The target is the head-to-tail stopper from Microbacteriaceae.

Target sequence: MEFTDEFVRERARLIPDAYNPDDTAETWDDPETATFAGYFDSQGSTDTVTVGREQTLSTSLLVLTDPHADVKRGDRIRQGPRLWHVVGFPDVPKNPFTGWTPGTFVTLREDLG

Starting binder sequence: SKEEKIDEIYEEVIESGKRIKEAMFAYAERNGIDPESTMRIYAIIFSAMMEEAEKTAEEIRKQ

Computed backbone of the complex, before any changes:
Amino acid sequence: MEFTDEFVRERARLIPDAYNPDDTAETWDDPETATFAGYFDSQGSTDTVTVGREQTLSTSLLVLTDPHADVKRGDRIRQGPRLWHVVGFPDVPKNPFTGWTPGTFVTLREDLG
Amino acid sequence: SKEEKIDEIYEEVIESGKRIKEAMFAYAERNGIDPESTMRIYAIIFSAMMEEAEKTAEEIRKQ
């Protein structure tokens, strides 16, 4: 049994806009990829906060063991059939007394289609 | 095996961290405490907990 899993980061490529070639557009047809080892802080579960009858958006916290992981807001994370969007700004929090860090903390919102 | 014990330690620490996270955010919600501040504190606690898990894993590897 392995503690960490493999996750694929996807990043859109910039191409000329179809209507205004002086502008740029994003394409996801062949995204830039990188692979990272990681785990969720609650084993892939996220808390959902429900107020009344409205469903709120839920987020997950993914920890990538590489503290220099090249992951940015707007990227996607893929694991098999599951896909998430990177929201917020990835950070490398640490034990302030020792300086030790578990890695890069990435806040995700799942793309449920 | 050593690998199974090490994986179990990380999983137990992560499960304990989940309970701490739930308690911290429940307290913050009841008391109107900012969730971003709560997350920053949780991240520090989680980092320290995982550091201890890593130390324990290293001790097991040496056996």
């Amino acid at each position: 049994m392995e503690f960490t899993d493999e996750f694929v980061r996807e990043r859109a490529r910039l191409i000329p806009d179809a209507y205004n070639p002086d502008d740029t557009a994003e394409t996801w047809d062949d995204p830039e990829t990188a692979t990272f080892a990681g785990y969720f802080d609650s084993q892939g579960s996220t808390d959902t906060v429900t107020v009344g009858r409205e469903q709120t958006l839920s987020t997950s916290l993914l920890v990538l063991t590489d503290p220099h992981a090249d992951v940015k807001r707007g990227d996607r994370i893929r694991q098999g059939p599951r896909l998430w969007h990177v929201v917020g700004f990835p950070d490398v929090p640490k034990n302030p007394f020792t300086g030790w860090t578990p890695g890069t903390f990435v806040t995700l919102r799942e793309d449920l289609g | 095996s050593k690998e199974e014990k090490i994986d179990e330690i990380y999983e137990e620490v992560i499960e304990s961290g989940k309970r701490i996270k739930e308690a911290m955010f429940a307290y913050a919600e009841r008391n109107g405490i900012d969730p971003e501040s709560t997350m920053r504190i949780y991240a520090i606690i989680f980092s320290a907990m995982m550091e201890e898990a890593e130390k324990t894993a290293e001790e097991i590897r040496k056996q």

All structures and effects on binding described here are a prediction model's estimates, not measurements.

In the E51G variant, the binder's predicted hold on the target is far weaker. In the starting design, E51 on the binder's helix 2 hydrogen-bonds to target loop residues N95 and T98 and rests against T98 and W100. Glycine offers none of this and tends to loosen a helix, which may be why the model finds no convincing complex. The starting design remains the baseline.

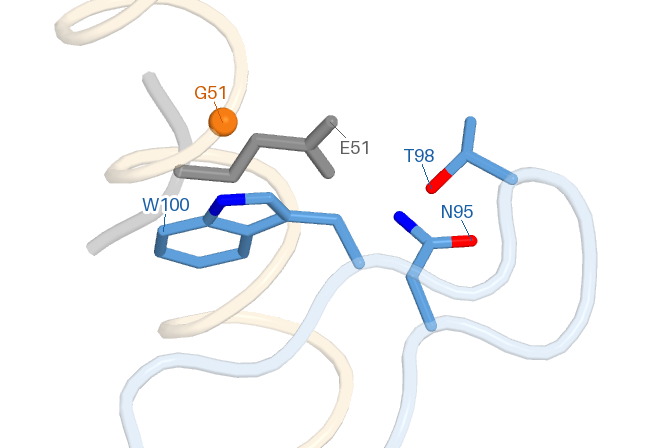
E51G is shown near target N95, T98 and W100, with the old side chain in gray, the new one in orange and target residues in blue. Only one of the repeated predictions is pictured each time, with dashes for its possible hydrogen bonds; the text counts only contacts that most of the models share.

If the binder undergoes A43L, its complex with the target is expected to form more readily. On helix 2, alanine and leucine both meet target P93 and F105, but the larger leucine probably fills this nonpolar patch better. Elsewhere, binder D7 gains contact with target M1, while binder M39 leaves target L61 and binder Y42 stops resting against target D41. A43L joins the baseline.

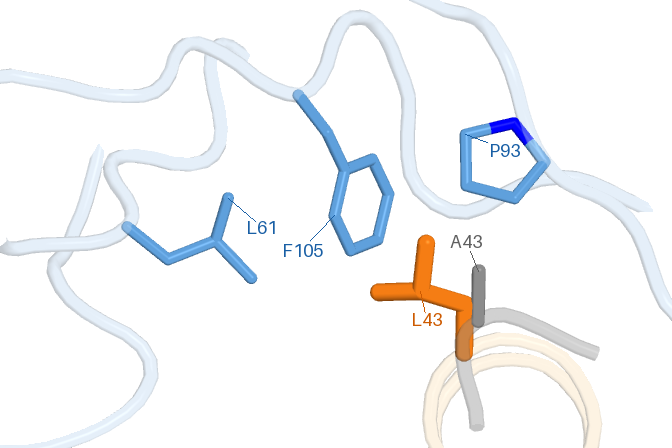
A43L is shown with target L61, P93 and F105.

E3K is predicted to leave the binder about as potent at binding as the baseline. This position on helix 1 only grazes the target, at M1 as glutamate and at E2 as lysine, so its charge seems to matter little. Binder M50 gains contact with target F3, and binder D7 loses target M1. The change is not kept.

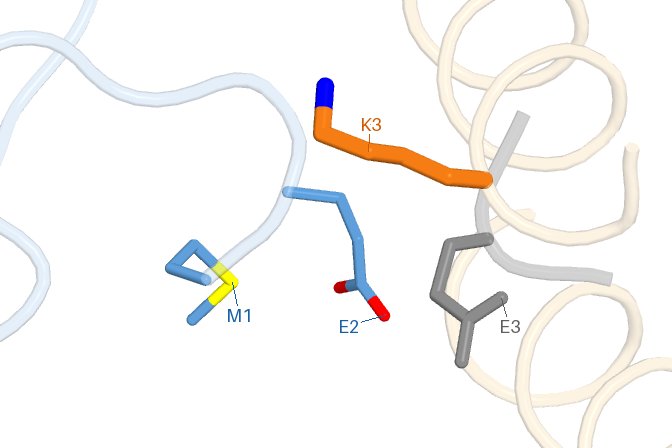
E3K is shown with target M1 and E2.

If E51Y were made, predicted binding would be severely compromised. The model cannot place this variant reliably. Tyrosine suits a helix better than glycine does, but its bulky ring is unlikely to reproduce glutamate's hydrogen bonds to target N95 and T98. Both replacements therefore point to the value of those bonds, and E51 stays.

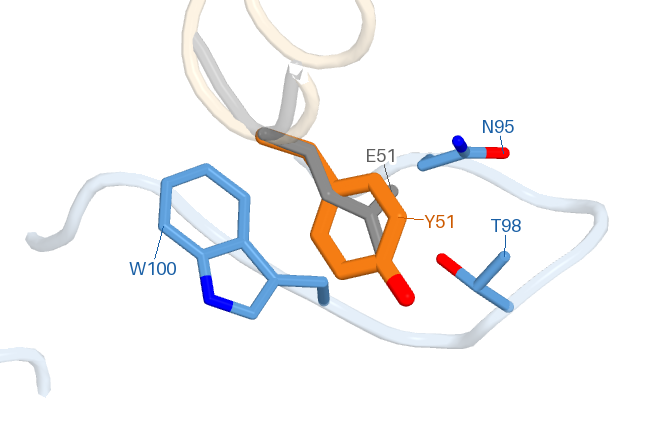
E51Y, laid onto the earlier design's pose, is shown with target N95, T98 and W100.

With G17K, the binder's computed hold on the target is much weaker, and no dependable binding mode emerges. G17 on helix 1 has no steady contact with the target, so lost contacts do not explain this. A long side chain may simply have no room here, near target Y39 and D41. The glycine is retained.

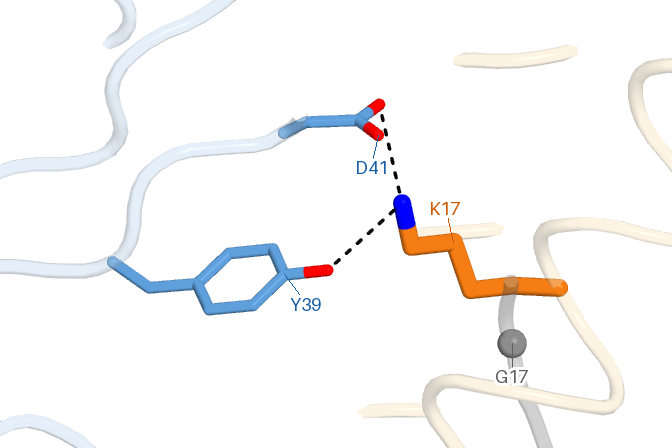
G17K is shown with target Y39 and D41.

With L43R, the complex is predicted to form far less readily. Arginine keeps target F105 and adds a salt bridge to target D91 and a hydrogen bond to target T107, but gives up P93. Binder K21 picks up target D47 and T59, while binder I44 and S47 lose target P96 and K94, and binder D7 loses a hydrogen bond to the backbone of target F3. The new polar contacts apparently cannot make up for putting a charge on a nonpolar patch and loosening the fit along the neighboring loop. L43 stays.

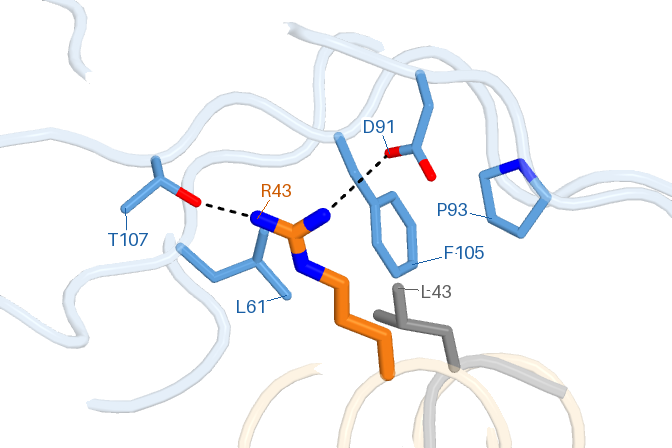
L43R is shown with target L61, D91, P93, F105 and T107.

E54D is expected to render the binder far less potent at binding than the baseline. E54 on helix 2 lies against target W100, and with aspartate the model settles on no clear arrangement. The charge is unchanged, so the likelier causes are aspartate's shorter reach toward the tryptophan and its poorer fit in a helix. The change is dropped.

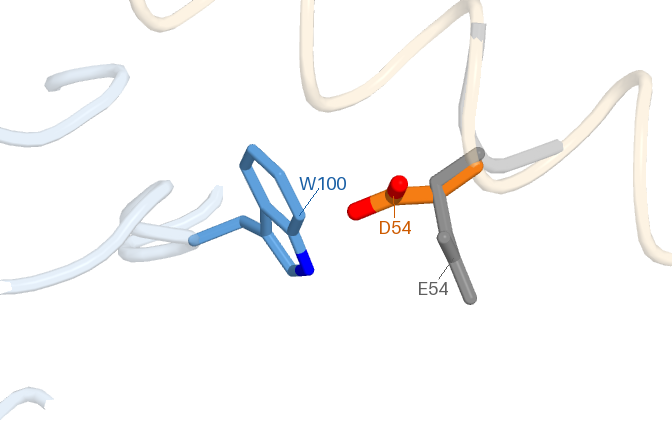
E54D, laid onto the earlier design's pose, is shown with target W100.

If P35D were made, binding would be badly compromised, according to the model, which yields no trustworthy complex. P35, at the start of the binder's helix 2, makes no lasting target contact, so the contacts offer no explanation. Its rigid ring may help set the turn between the helices. The baseline keeps P35.

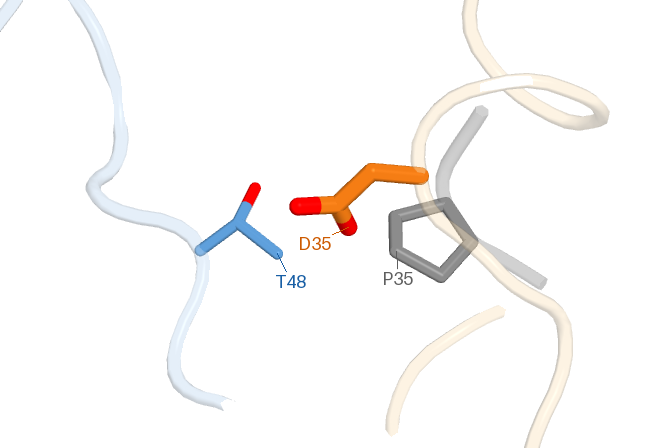
P35D, laid onto the earlier design's pose, is shown with target T48.

In the F46W variant, the modelled hold on the target is far weaker. F46 on helix 2 sits against target Y39, D41 and F105, at the heart of the interface. Tryptophan is also aromatic, but its double ring may be too large for this space, and the binder's placement becomes uncertain. F46 stays.

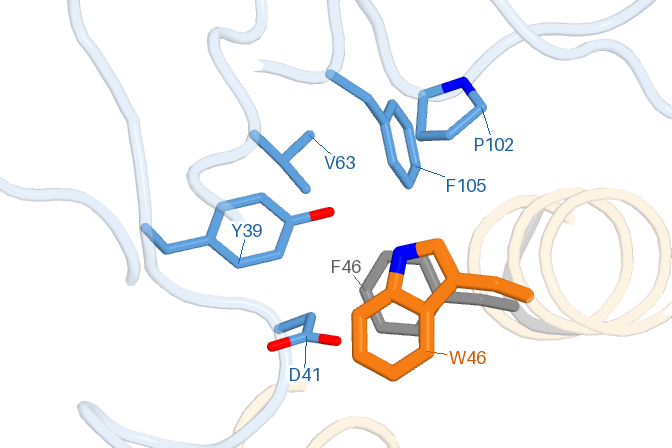
F46W is shown with target Y39, D41, V63, P102 and F105.

If the binder undergoes L43I, the complex is expected to form less readily. Isoleucine touches the same target residues as leucine, P93 and F105. Binder Y42 settles back against target D41, but binder S47 loses target K94. Since the two side chains are equal in size, isoleucine's branch next to the backbone probably fits the patch or the helix less well. Leucine is retained.

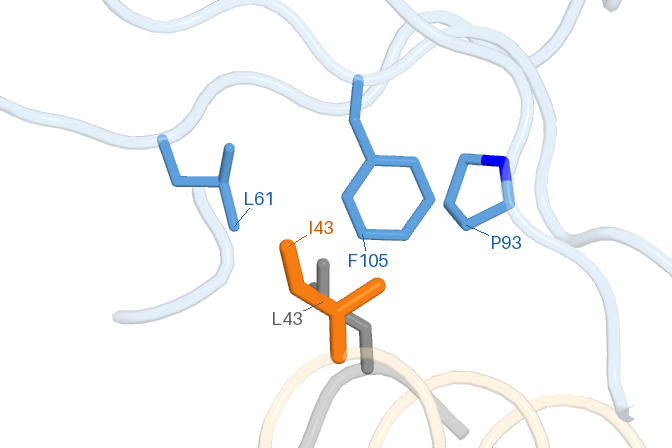
L43I is shown with target L61, P93 and F105.

K18Y is predicted to make the binder more potent at binding than the baseline. Lysine at this helix 1 position touches only target S42, whereas tyrosine lies against both D41 and S42. Its flat ring plausibly covers more of this target loop, outweighing the loss of the contact between binder D7 and target M1. The baseline now carries K18Y/A43L.

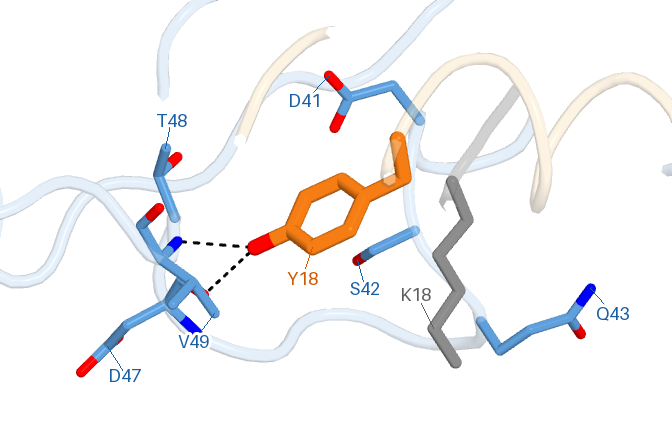
K18Y is shown with target D41, S42, Q43, D47, T48 and V49.

If D7E were made, predicted binding would be essentially untouched. D7 on helix 1 contacts target E2 and F3, which brings it close to E2's like charge. Glutamate keeps only F3 and avoids that pairing. Binder R61 forms a salt bridge with target E2 and binder I14 reaches target S42, but binder M50 loses target P102. These shifts seem to cancel, and D7 stays.

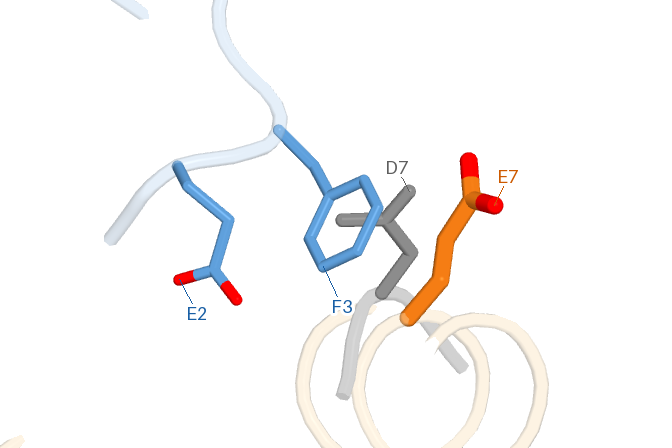
D7E is shown with target E2 and F3.

In the E54Y variant, the binder's predicted hold is about the same. Tyrosine lies against target W100 just as glutamate does. Binder Y18 also gains hydrogen bonds to target T48, and binder K21 meets target V49, without clear benefit. Taken with E54D, this suggests that position 54 needs reach more than negative charge. The baseline is unchanged.

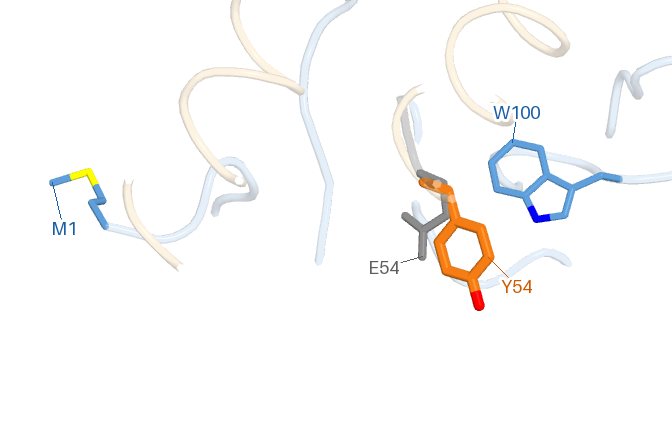
E54Y is shown with target M1 and W100.

With L43M, the complex is expected to form about as readily. Methionine keeps target P93 and F105 and extends to L61. Binder S47 gains a hydrogen bond to the backbone of target P93 and binder A48 meets target N95, while binder M50 loses target P102. A flexible nonpolar chain appears to suit the patch as well as leucine does, but the change is not carried forward.

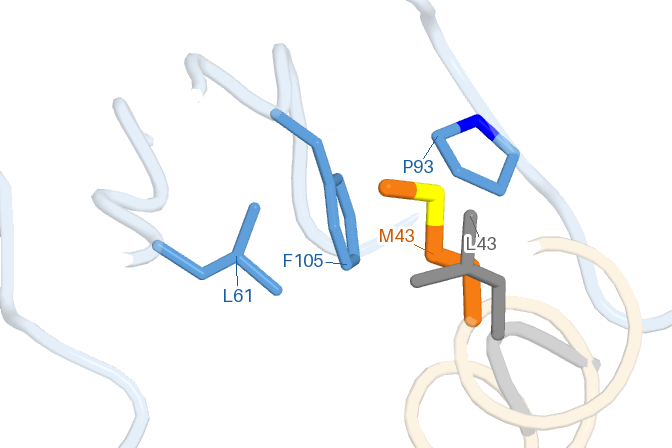
L43M is shown with target L61, P93 and F105.

Y18R is predicted to render the binder less potent at binding than the baseline. Like the original lysine, arginine touches target S42 but misses D41, and it forms no salt bridge despite the acidic residues nearby. This supports the idea that the ring's coverage matters more here than positive charge. Y18 stays.

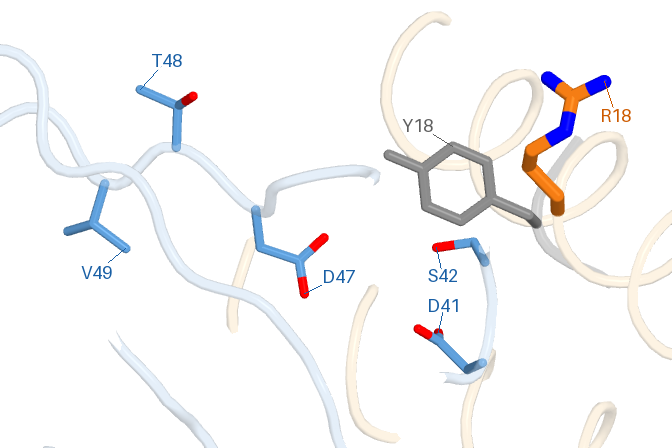
Y18R is shown with target D41, S42, D47, T48 and V49.

If F46L were made, computed binding would be heavily compromised, with no well-defined complex. Leucine is nonpolar but lacks the broad ring that phenylalanine sets against target Y39, D41 and F105. Since the larger tryptophan also fares poorly, the site seems to demand a close match in size and shape. F46 is retained.

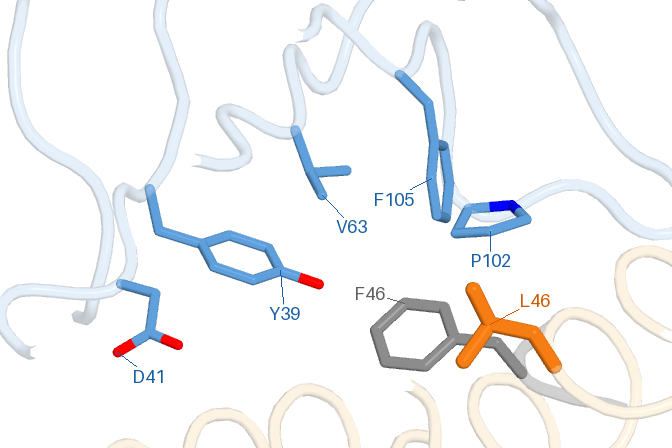
F46L is shown with target Y39, D41, V63, P102 and F105.

The best design overall is K18Y/A43L, which has a confidently modelled interface and is predicted to bind better than the starting design.

Final binder sequence: SKEEKIDEIYEEVIESGYRIKEAMFAYAERNGIDPESTMRIYLIIFSAMMEEAEKTAEEIRKQ

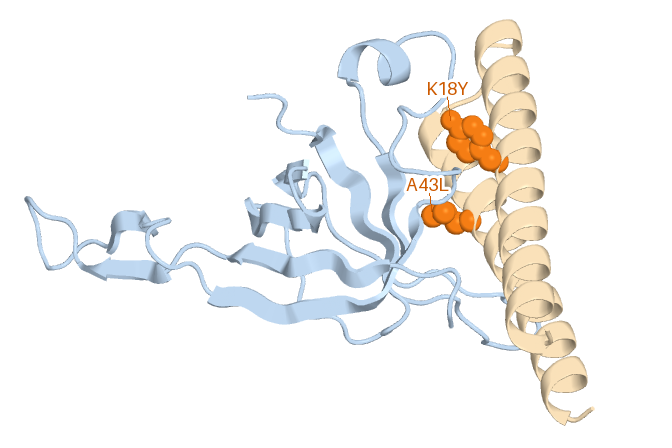
The whole final complex is shown with the target in pale blue, the binder in pale orange and the side chains changed by K18Y/A43L as orange spheres.

Against this target, the predictions favor a closely fitted nonpolar center with polar contacts around it. On the binder's helix 2, they favor phenylalanine at 46 against target Y39, D41 and F105, and leucine or methionine at 43 against target P93 and F105. Glutamate at 51 supplies hydrogen bonds to target N95 and T98, and a long side chain at 54, glutamate or tyrosine, reaches target W100. On helix 1, tyrosine at 18 covers target D41 and S42. Binder Y10, I14 and M50 surround target F3, and binder K21 and Y42 make polar contacts with target D41, though none of these is varied.

The predictions disfavor arginine or isoleucine at binder position 43, tryptophan or leucine at 46, glycine or tyrosine at 51, aspartate at 54, and positive side chains in place of Y18. They also favor leaving binder G17 and P35 alone, even though neither steadily touches the target.